# Recognition of an aminotransferase surface by a nanobody

The target is an aminotransferase class I/classII large domain-containing protein from Pseudomonas taiwanensis, possibly a single domain of it.

Target sequence: MIDGPLVTQGIAAEYLASGKLEVHLDKIRQAYGAKCRALSHGLKELVGDAISFHEPAGGMFIWAKLAGGYKAADLLKEAIPRKVIFVPGTGFHAENPDPSTLRLSFAAPSLDDISEGVRRLAKAINAVHATARTN

Starting nanobody sequence: EVQLVESGGGLVQPGGSLRLSCTTSTSIILFFTMGWYRQAPGKQRELVASITPDGSTDYADSMKGRFTISRDNARNTVFLEMNNLTTEDTAVYYCNARLENILGKEKDYWGQGTQVTVSS

Predicted structure:
Amino acid sequence: MIDGPLVTQGIAAEYLASGKLEVHLDKIRQAYGAKCRALSHGLKELVGDAISFHEPAGGMFIWAKLAGGYKAADLLKEAIPRKVIFVPGTGFHAENPDPSTLRLSFAAPSLDDISEGVRRLAKAINAVHATARTN
Amino acid sequence: EVQLVESGGGLVQPGGSLRLSCTTSTSIILFFTMGWYRQAPGKQRELVASITPDGSTDYADSMKGRFTISRDNARNTVFLEMNNLTTEDTAVYYCNARLENILGKEKDYWGQGTQVTVSS
């Protein structure tokens, strides 16, 4: 996990005391909301039934699961050459890790990066499916 | 739900210009090929212009040089600039959003259309 300085780490105490942090937080929530909706919409429209997820109430990630028993590690092998990286979920479960789960970030990339990333992810999923058909 | 809303149609004299707009209800233009089609009375609907998510454009041969498709991703809007219009351009113009052959699925959305009439 990269613990870089957030822009909010520079928020001065007068910001907190004045209520300006709440206005600033609303703007951040709006930006994250647009990115979350773009990622969610792209997954729904481009990937469809091949992936399932819940839109988060907050936070910076969408947790998703590959349908059909496909493993996130195998998807990652197809995604990396297509310049898409995500975190497989197996490292986050203390018990009974689900190898089909993965974590998708929407906070850092731009909307255009999200759009391109979902297109590449869909192609990587298609490649995993095609390999399974030949076996 | 995906909705496509066209505007900017109307009556214009030959040689005139119009700009059509298509506003979507979501971030659909980030992922779909957007297009303008038209249907004149008694004719089949035909492609006028299209633009892919990465910005590549395609035009029907008869529209090249007169019509320009463009988009504003931040405003979820696709435009069609139409110049040097003739009576043969009279038609209902439709906005289309198309997703082809992703994981074996195709999706296709249409707007309600906007009338363009070129008449003296």

The site is largely helical and mixes nonpolar side chains with charged ones. At the start, the binder's CDR1 loop meets target A38, G42, E45, L46, S115, V118 and R119. Its CDR3 loop reaches target E45, L46, V47, A122, I125 and N126.

All structures and binding outcomes here come from a model, and none has been measured. Residues are numbered sequentially along each chain, not by an antibody scheme. Mutations are always in the binder, and each variant is built on and compared with the incumbent, the best design so far.

## 1. Y109L

Y109L, in CDR3, is predicted to weaken binding. The tyrosine only grazes target E45, yet with leucine the model cannot place the binder reliably. So small a contact does not explain the result. Y109 stays.

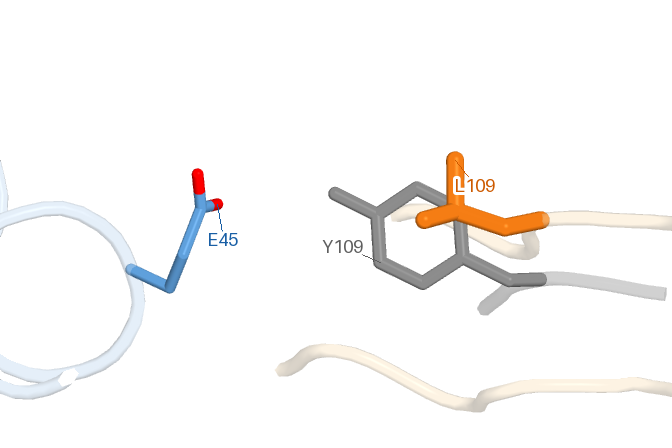
Y109L beside target E45, with the old side chain gray, the new one orange and target residues blue. Each close-up shows one of several predicted models, with close polar atoms joined by dashes; only those that persist from model to model count as bonds in the text.

## 2. F32K and L103V

With F32K in CDR1 and L103V in CDR3, the modelled interface deteriorates. Binder F32 rests against target E45, and L103 against target V47, I125 and N126. Lysine could in principle pair with the glutamate, while valine shortens a nonpolar side chain. No dependable pose emerges to show which change matters, and both are dropped.

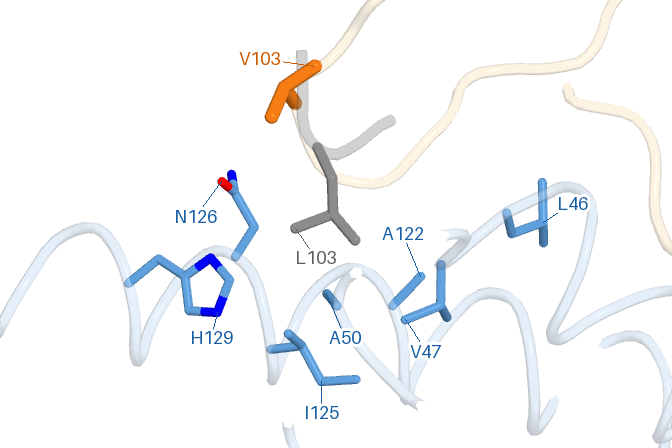
L103V with target V47, I125, N126 and neighbouring residues.

## 3. L99V

Shortening a CDR3 side chain by L99V is predicted to strengthen binding. The leucine lies against target L46, whereas valine only brushes E45 and L46.

The neighbouring binder residues adjust. N101 now meets target L46, and I102 gains contact with V47 and a backbone-to-backbone hydrogen bond with L46. L103 leaves target V47, I125 and N126. The smaller residue may let the loop settle where its main chain can bond to the target. This variant becomes the incumbent.

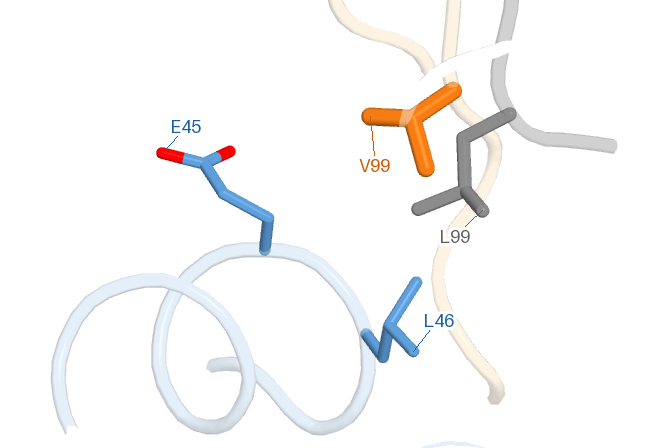
L99V beside target E45 and L46.

## 4. F32D and K107T

Combining F32D in CDR1 with K107T in CDR3 makes the modelled interface deteriorate sharply. Both original residues touch target E45, and K107 forms a salt bridge with it. The mutations remove a positive charge and introduce a negative one near this glutamate. Repulsion is plausible, but the pose is uncertain and the two effects cannot be separated. Neither mutation is kept.

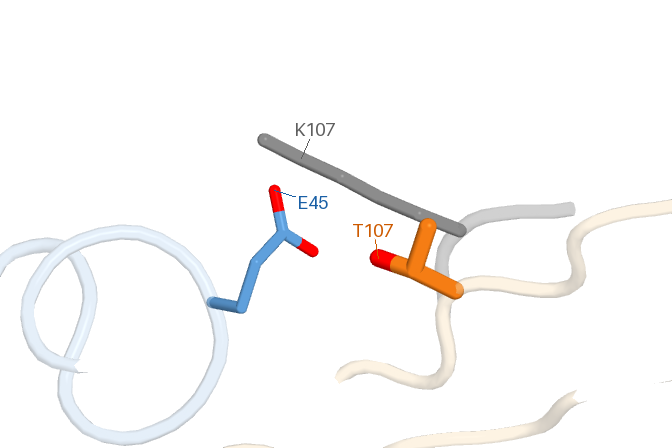
K107T beside target E45.

## 5. I28F and L103F

The modelled interface improves with I28F in CDR1 and L103F in CDR3. Binder I28 has no consistent target contact, while F28 reaches target H41. L103 merely skims target D49, while F103 lies against A50 and H129. Binder F32 also gains target H41, and I102 gains N126.

The larger rings appear to cover surface that the aliphatic side chains miss, although the credit cannot be divided between them. Both enter the incumbent.

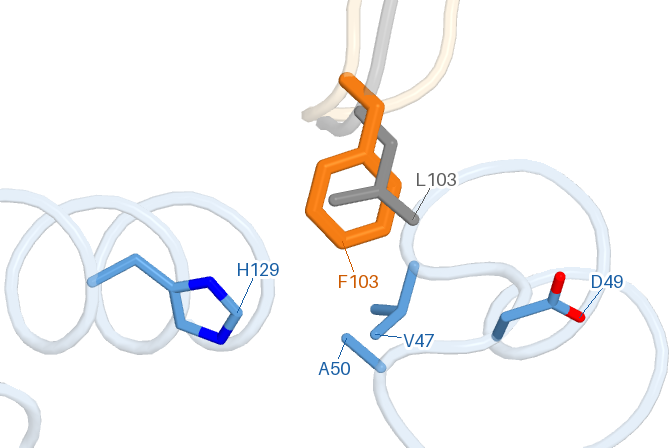
L103F with target V47, D49, A50 and H129.

## 6. I102M

I102M, in CDR3, is predicted to weaken binding greatly. The isoleucine fits against target V47, A122, I125 and N126, with its backbone bonded to L46. Methionine keeps all of this, extends to A50 and H129, and adds a backbone hydrogen bond to N126.

Elsewhere, binder F103 loses target A50, F32 loses H41, and S27 loses a hydrogen bond to H41. The long, flexible side chain may crowd its neighbour and shift the binder, so that a wider reach gives a poorer overall fit. I102 is retained.

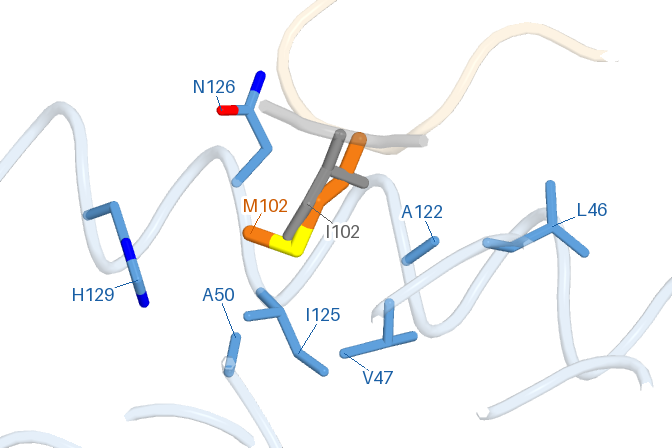
I102M among target L46, V47, A50, A122, I125, N126 and H129.

## 7. L30G and F31V

Together, L30G and F31V in CDR1 are predicted to strengthen binding greatly. Binder L30 touches target L111 and S115, and its backbone hydrogen-bonds to S115 and R119. Glycine keeps only the bond to S115. F31 spans target A38, G42, L46, S115 and V118, while valine covers just G42 and L46.

Binder F28, meanwhile, moves from target H41 to L111, I114 and S115, and binder S27 and F32 also let go of H41. Removing bulk probably makes room for the F28 ring on a more hydrophobic patch. The gain belongs to the pair, and both mutations are carried forward.

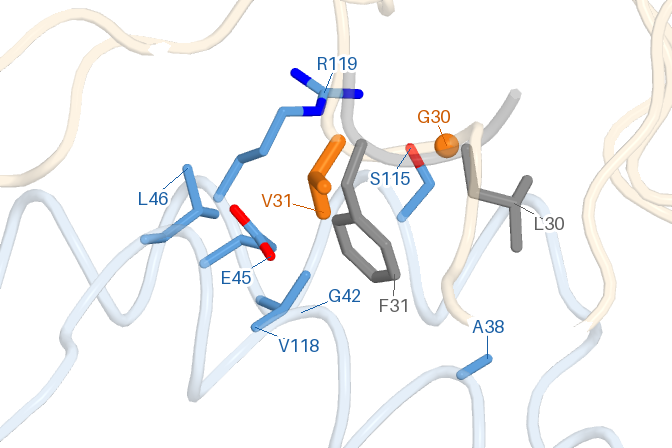
F31V and L30G with target A38, G42, L46, S115, V118 and R119.

## 8. S27H

Binding is predicted to weaken with S27H in CDR1. The serine is at the edge of contact with target H41 and E45, and histidine settles against H41. Binder V99 gains target E45, but Y109 no longer lies against it, and F28 loses I114. The new contact may come at the cost of better ones nearby. The incumbent keeps S27.

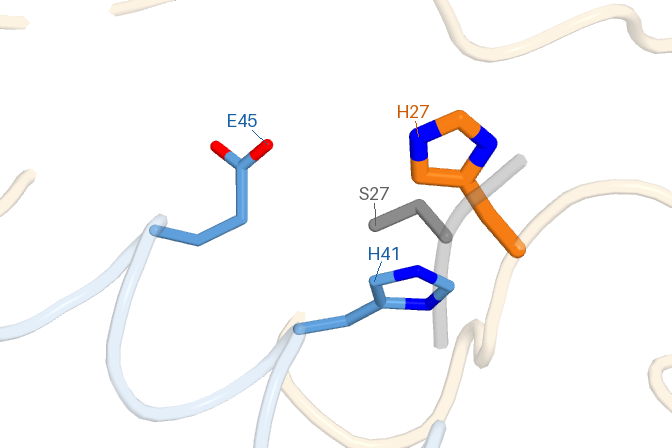
S27H beside target H41 and E45.

## 9. P53F and D54I

The modelled interface deteriorates markedly when CDR2 carries P53F and D54I. Proline and phenylalanine both touch target R119. Binder D54 forms a salt bridge with that arginine, despite lying near the like-charged target E116, whereas isoleucine finds no lasting partner. Binder F28 also loses target I114, and V31 loses G42.

The missing salt bridge is a likely cause, though replacing the rigid proline may contribute. Both mutations are discarded.

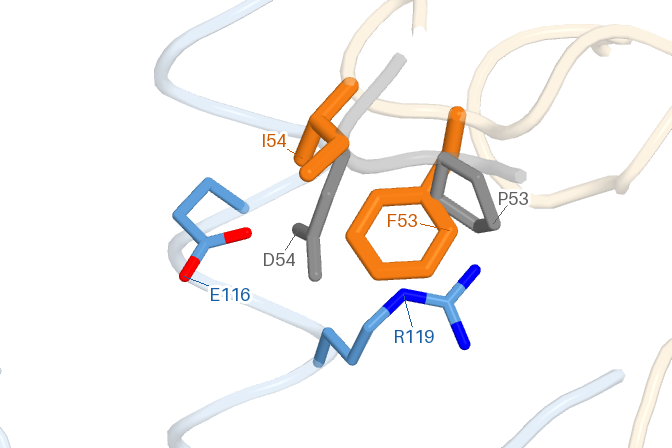
P53F and D54I beside target E116 and R119.

## 10. P53L and Y109F

P53L in CDR2 with Y109F in CDR3 is predicted to weaken binding substantially. In the incumbent, P53 rests against target R119, and Y109 both lies against target E45 and hydrogen-bonds to it. Leucine relaxes the constraint that proline places on the backbone, and phenylalanine lacks the tyrosine hydroxyl. Either could matter, but the model settles on no trustworthy pose. The incumbent stands.

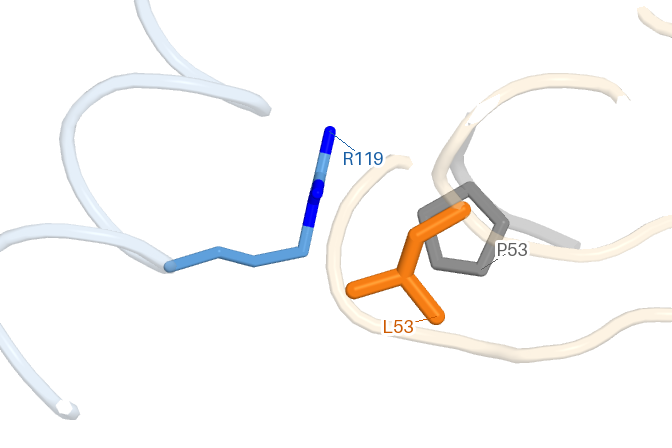
P53L beside target R119, with the variant laid onto the earlier design's pose.

## 11. D54Y and I102V

Pairing D54Y in CDR2 with I102V in CDR3 causes a large deterioration of the modelled interface. Tyrosine cannot supply the charge that pairs with target R119. Valine is a carbon shorter than the isoleucine that covers target V47, A122, I125 and N126. Without a reliable pose, these remain possible explanations only, and neither mutation is adopted.

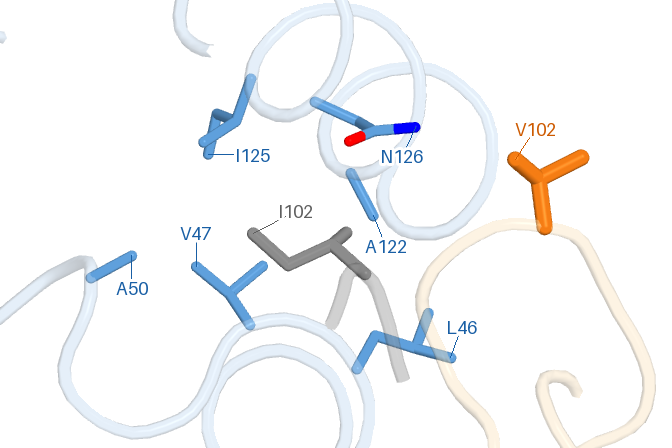
I102V near target L46, V47, A122, I125 and N126, with the variant laid onto the earlier design's pose.

## 12. F28L

F28L, in CDR1, is predicted to weaken binding severely. The phenylalanine spans target A38, L111, I114 and S115, but leucine reaches only A38 and S115. Binder V99 gains target L46, while V31 loses G42. Hydrophobic character alone seems insufficient here, since the side chain must also extend to L111 and I114. F28 remains.

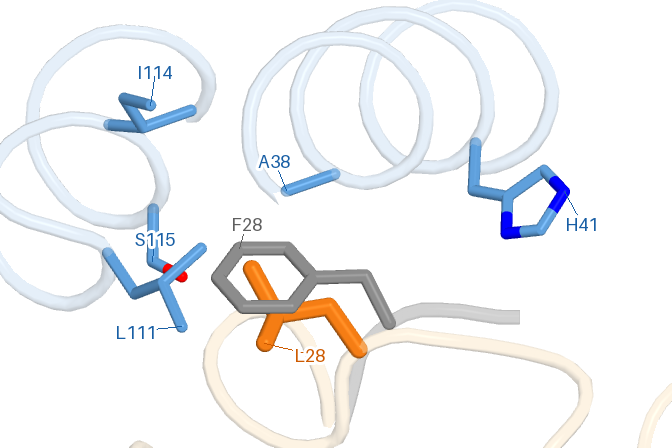
F28L with target A38, H41, L111, I114 and S115.

## 13. Y109E

With Y109E in CDR3, the modelled interface deteriorates steeply. The tyrosine offers target E45 a ring to lie against and a hydrogen-bond donor. Glutamate offers neither and would bring like charges together. The binder's placement becomes uncertain, so repulsion is only an inference, and the earlier result with leucine suggests that losing tyrosine is itself costly. The incumbent is unchanged.

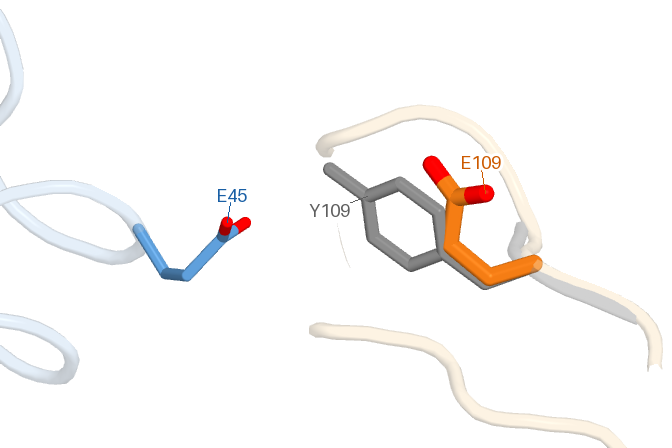
Y109E beside target E45, with the variant laid onto the earlier design's pose.

## 14. D54M

D54M, in CDR2, is predicted to weaken binding considerably. Methionine gives up the salt bridge with target R119 and makes only glancing contact with E116. Binder F28 also loses target I114.

This variant isolates position 54. It suggests that pairing with R119 is worth more than relief from the nearby negative charge of E116, in agreement with the paired variants carrying isoleucine or tyrosine here. D54 stays.

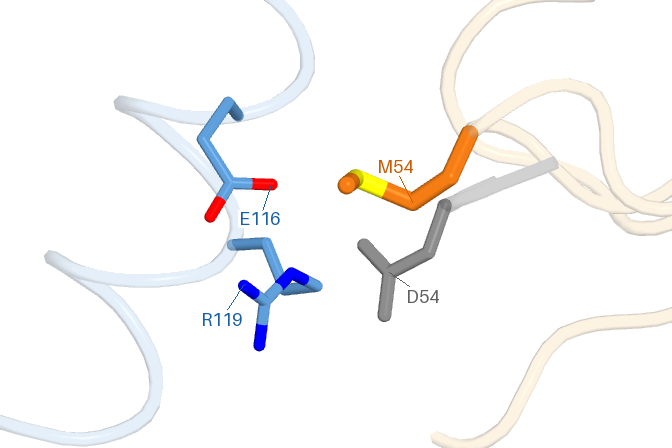
D54M beside target E116 and R119.

## 15. G30E and D54Y

G30E in CDR1 and D54Y in CDR2 together make the modelled interface deteriorate strongly. Binder G30 hydrogen-bonds to target S115 through its backbone, and glutamate adds bulk and charge at that close approach. Tyrosine again removes the charged partner of target R119. No convincing pose results, and since losing D54 could suffice, the effect of G30E is unresolved. Both are set aside.

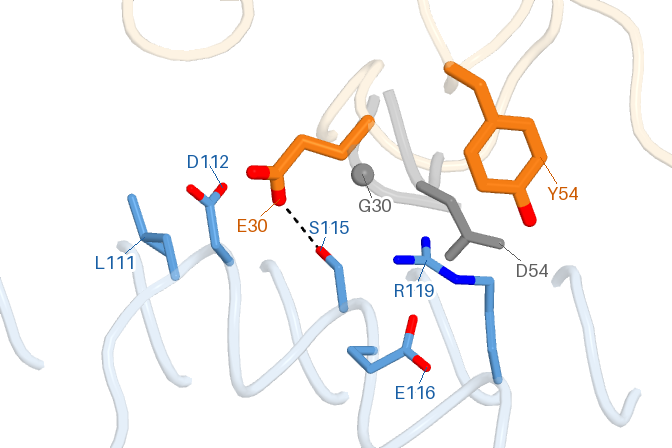
G30E and D54Y with target L111, D112, S115, E116 and R119.

## 16. F28I

Restoring the original CDR1 residue by F28I is predicted to weaken binding. Isoleucine keeps target A38, I114 and S115 but misses L111. Binder V31 leaves target G42 and gains S115 and R119, G30 loses its hydrogen bond to S115, and I102 loses I125.

The setback is smaller than with leucine, perhaps because isoleucine still reaches I114. Neither matches the span of phenylalanine, which is kept.

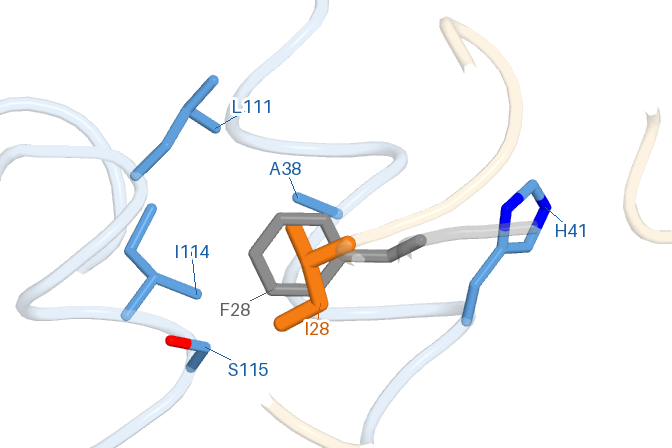
F28I with target A38, H41, L111, I114 and S115.

## 17. V31S

V31S, in CDR1, is predicted to weaken binding sharply. Valine sits against target G42 and L46, whereas the serine variant cannot be positioned with confidence. A smaller, polar side chain probably covers this nonpolar spot poorly, so the benefit of trimming the loop appears to have a limit. V31 is retained.

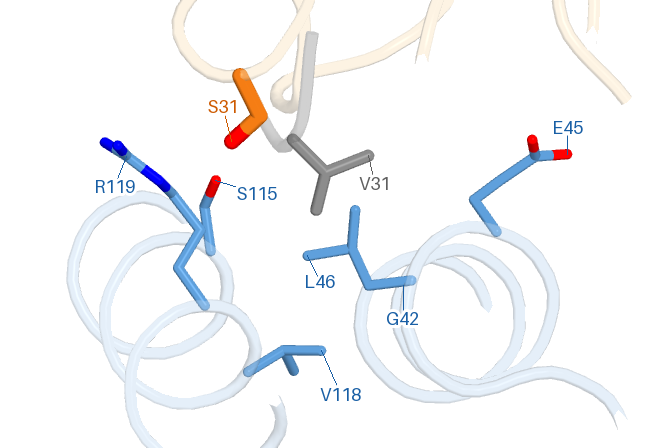
V31S with target G42, L46 and neighbouring residues.

## The resulting design

The best design is variant 7, which carries I28F, L30G, F31V, L99V and L103F. It is predicted to bind far more strongly than the starting nanobody, and its modelled interface is moderately confident.

Final sequence: EVQLVESGGGLVQPGGSLRLSCTTSTSFIGVFTMGWYRQAPGKQRELVASITPDGSTDYADSMKGRFTISRDNARNTVFLEMNNLTTEDTAVYYCNARVENIFGKEKDYWGQGTQVTVSS

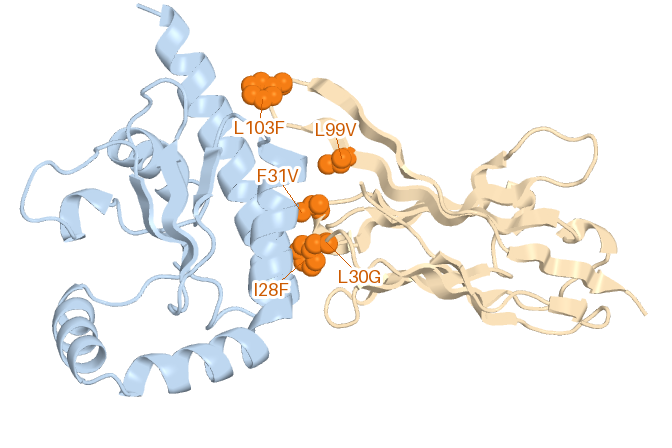
The final complex, with the target pale blue, the binder pale orange and side chains that differ from the start shown as orange spheres.

## What this target wants from a binder

In CDR1, the predictions favor an aromatic ring at position 28, spanning target A38, L111, I114 and S115. It is accompanied by glycine at 30, bonded through its backbone to target S115, and a compact nonpolar valine at 31, over target G42 and L46.

In CDR3, they favor valine at 99 and isoleucine at 102, which bonds to the backbone of target L46 and covers V47, A122, I125 and N126. Binder N101 against target L46 and F103 against A50 complete this patch, though neither is tested alone.

Around these patches, the predictions favor aspartate at 54 for target R119 and tyrosine at 109 for target E45. Binder P53 and F32 also touch R119 and E45, respectively, and framework N73 hydrogen-bonds to target D112, but their separate contributions are unknown.

The modelled results argue against acidic residues facing E45, loss of the charge at 54, aliphatic replacements at 28, histidine at 27, serine at 31 and methionine at 102. Throughout, they favor side chains sized to leave their neighbours well seated, even when a larger one would touch more of the target.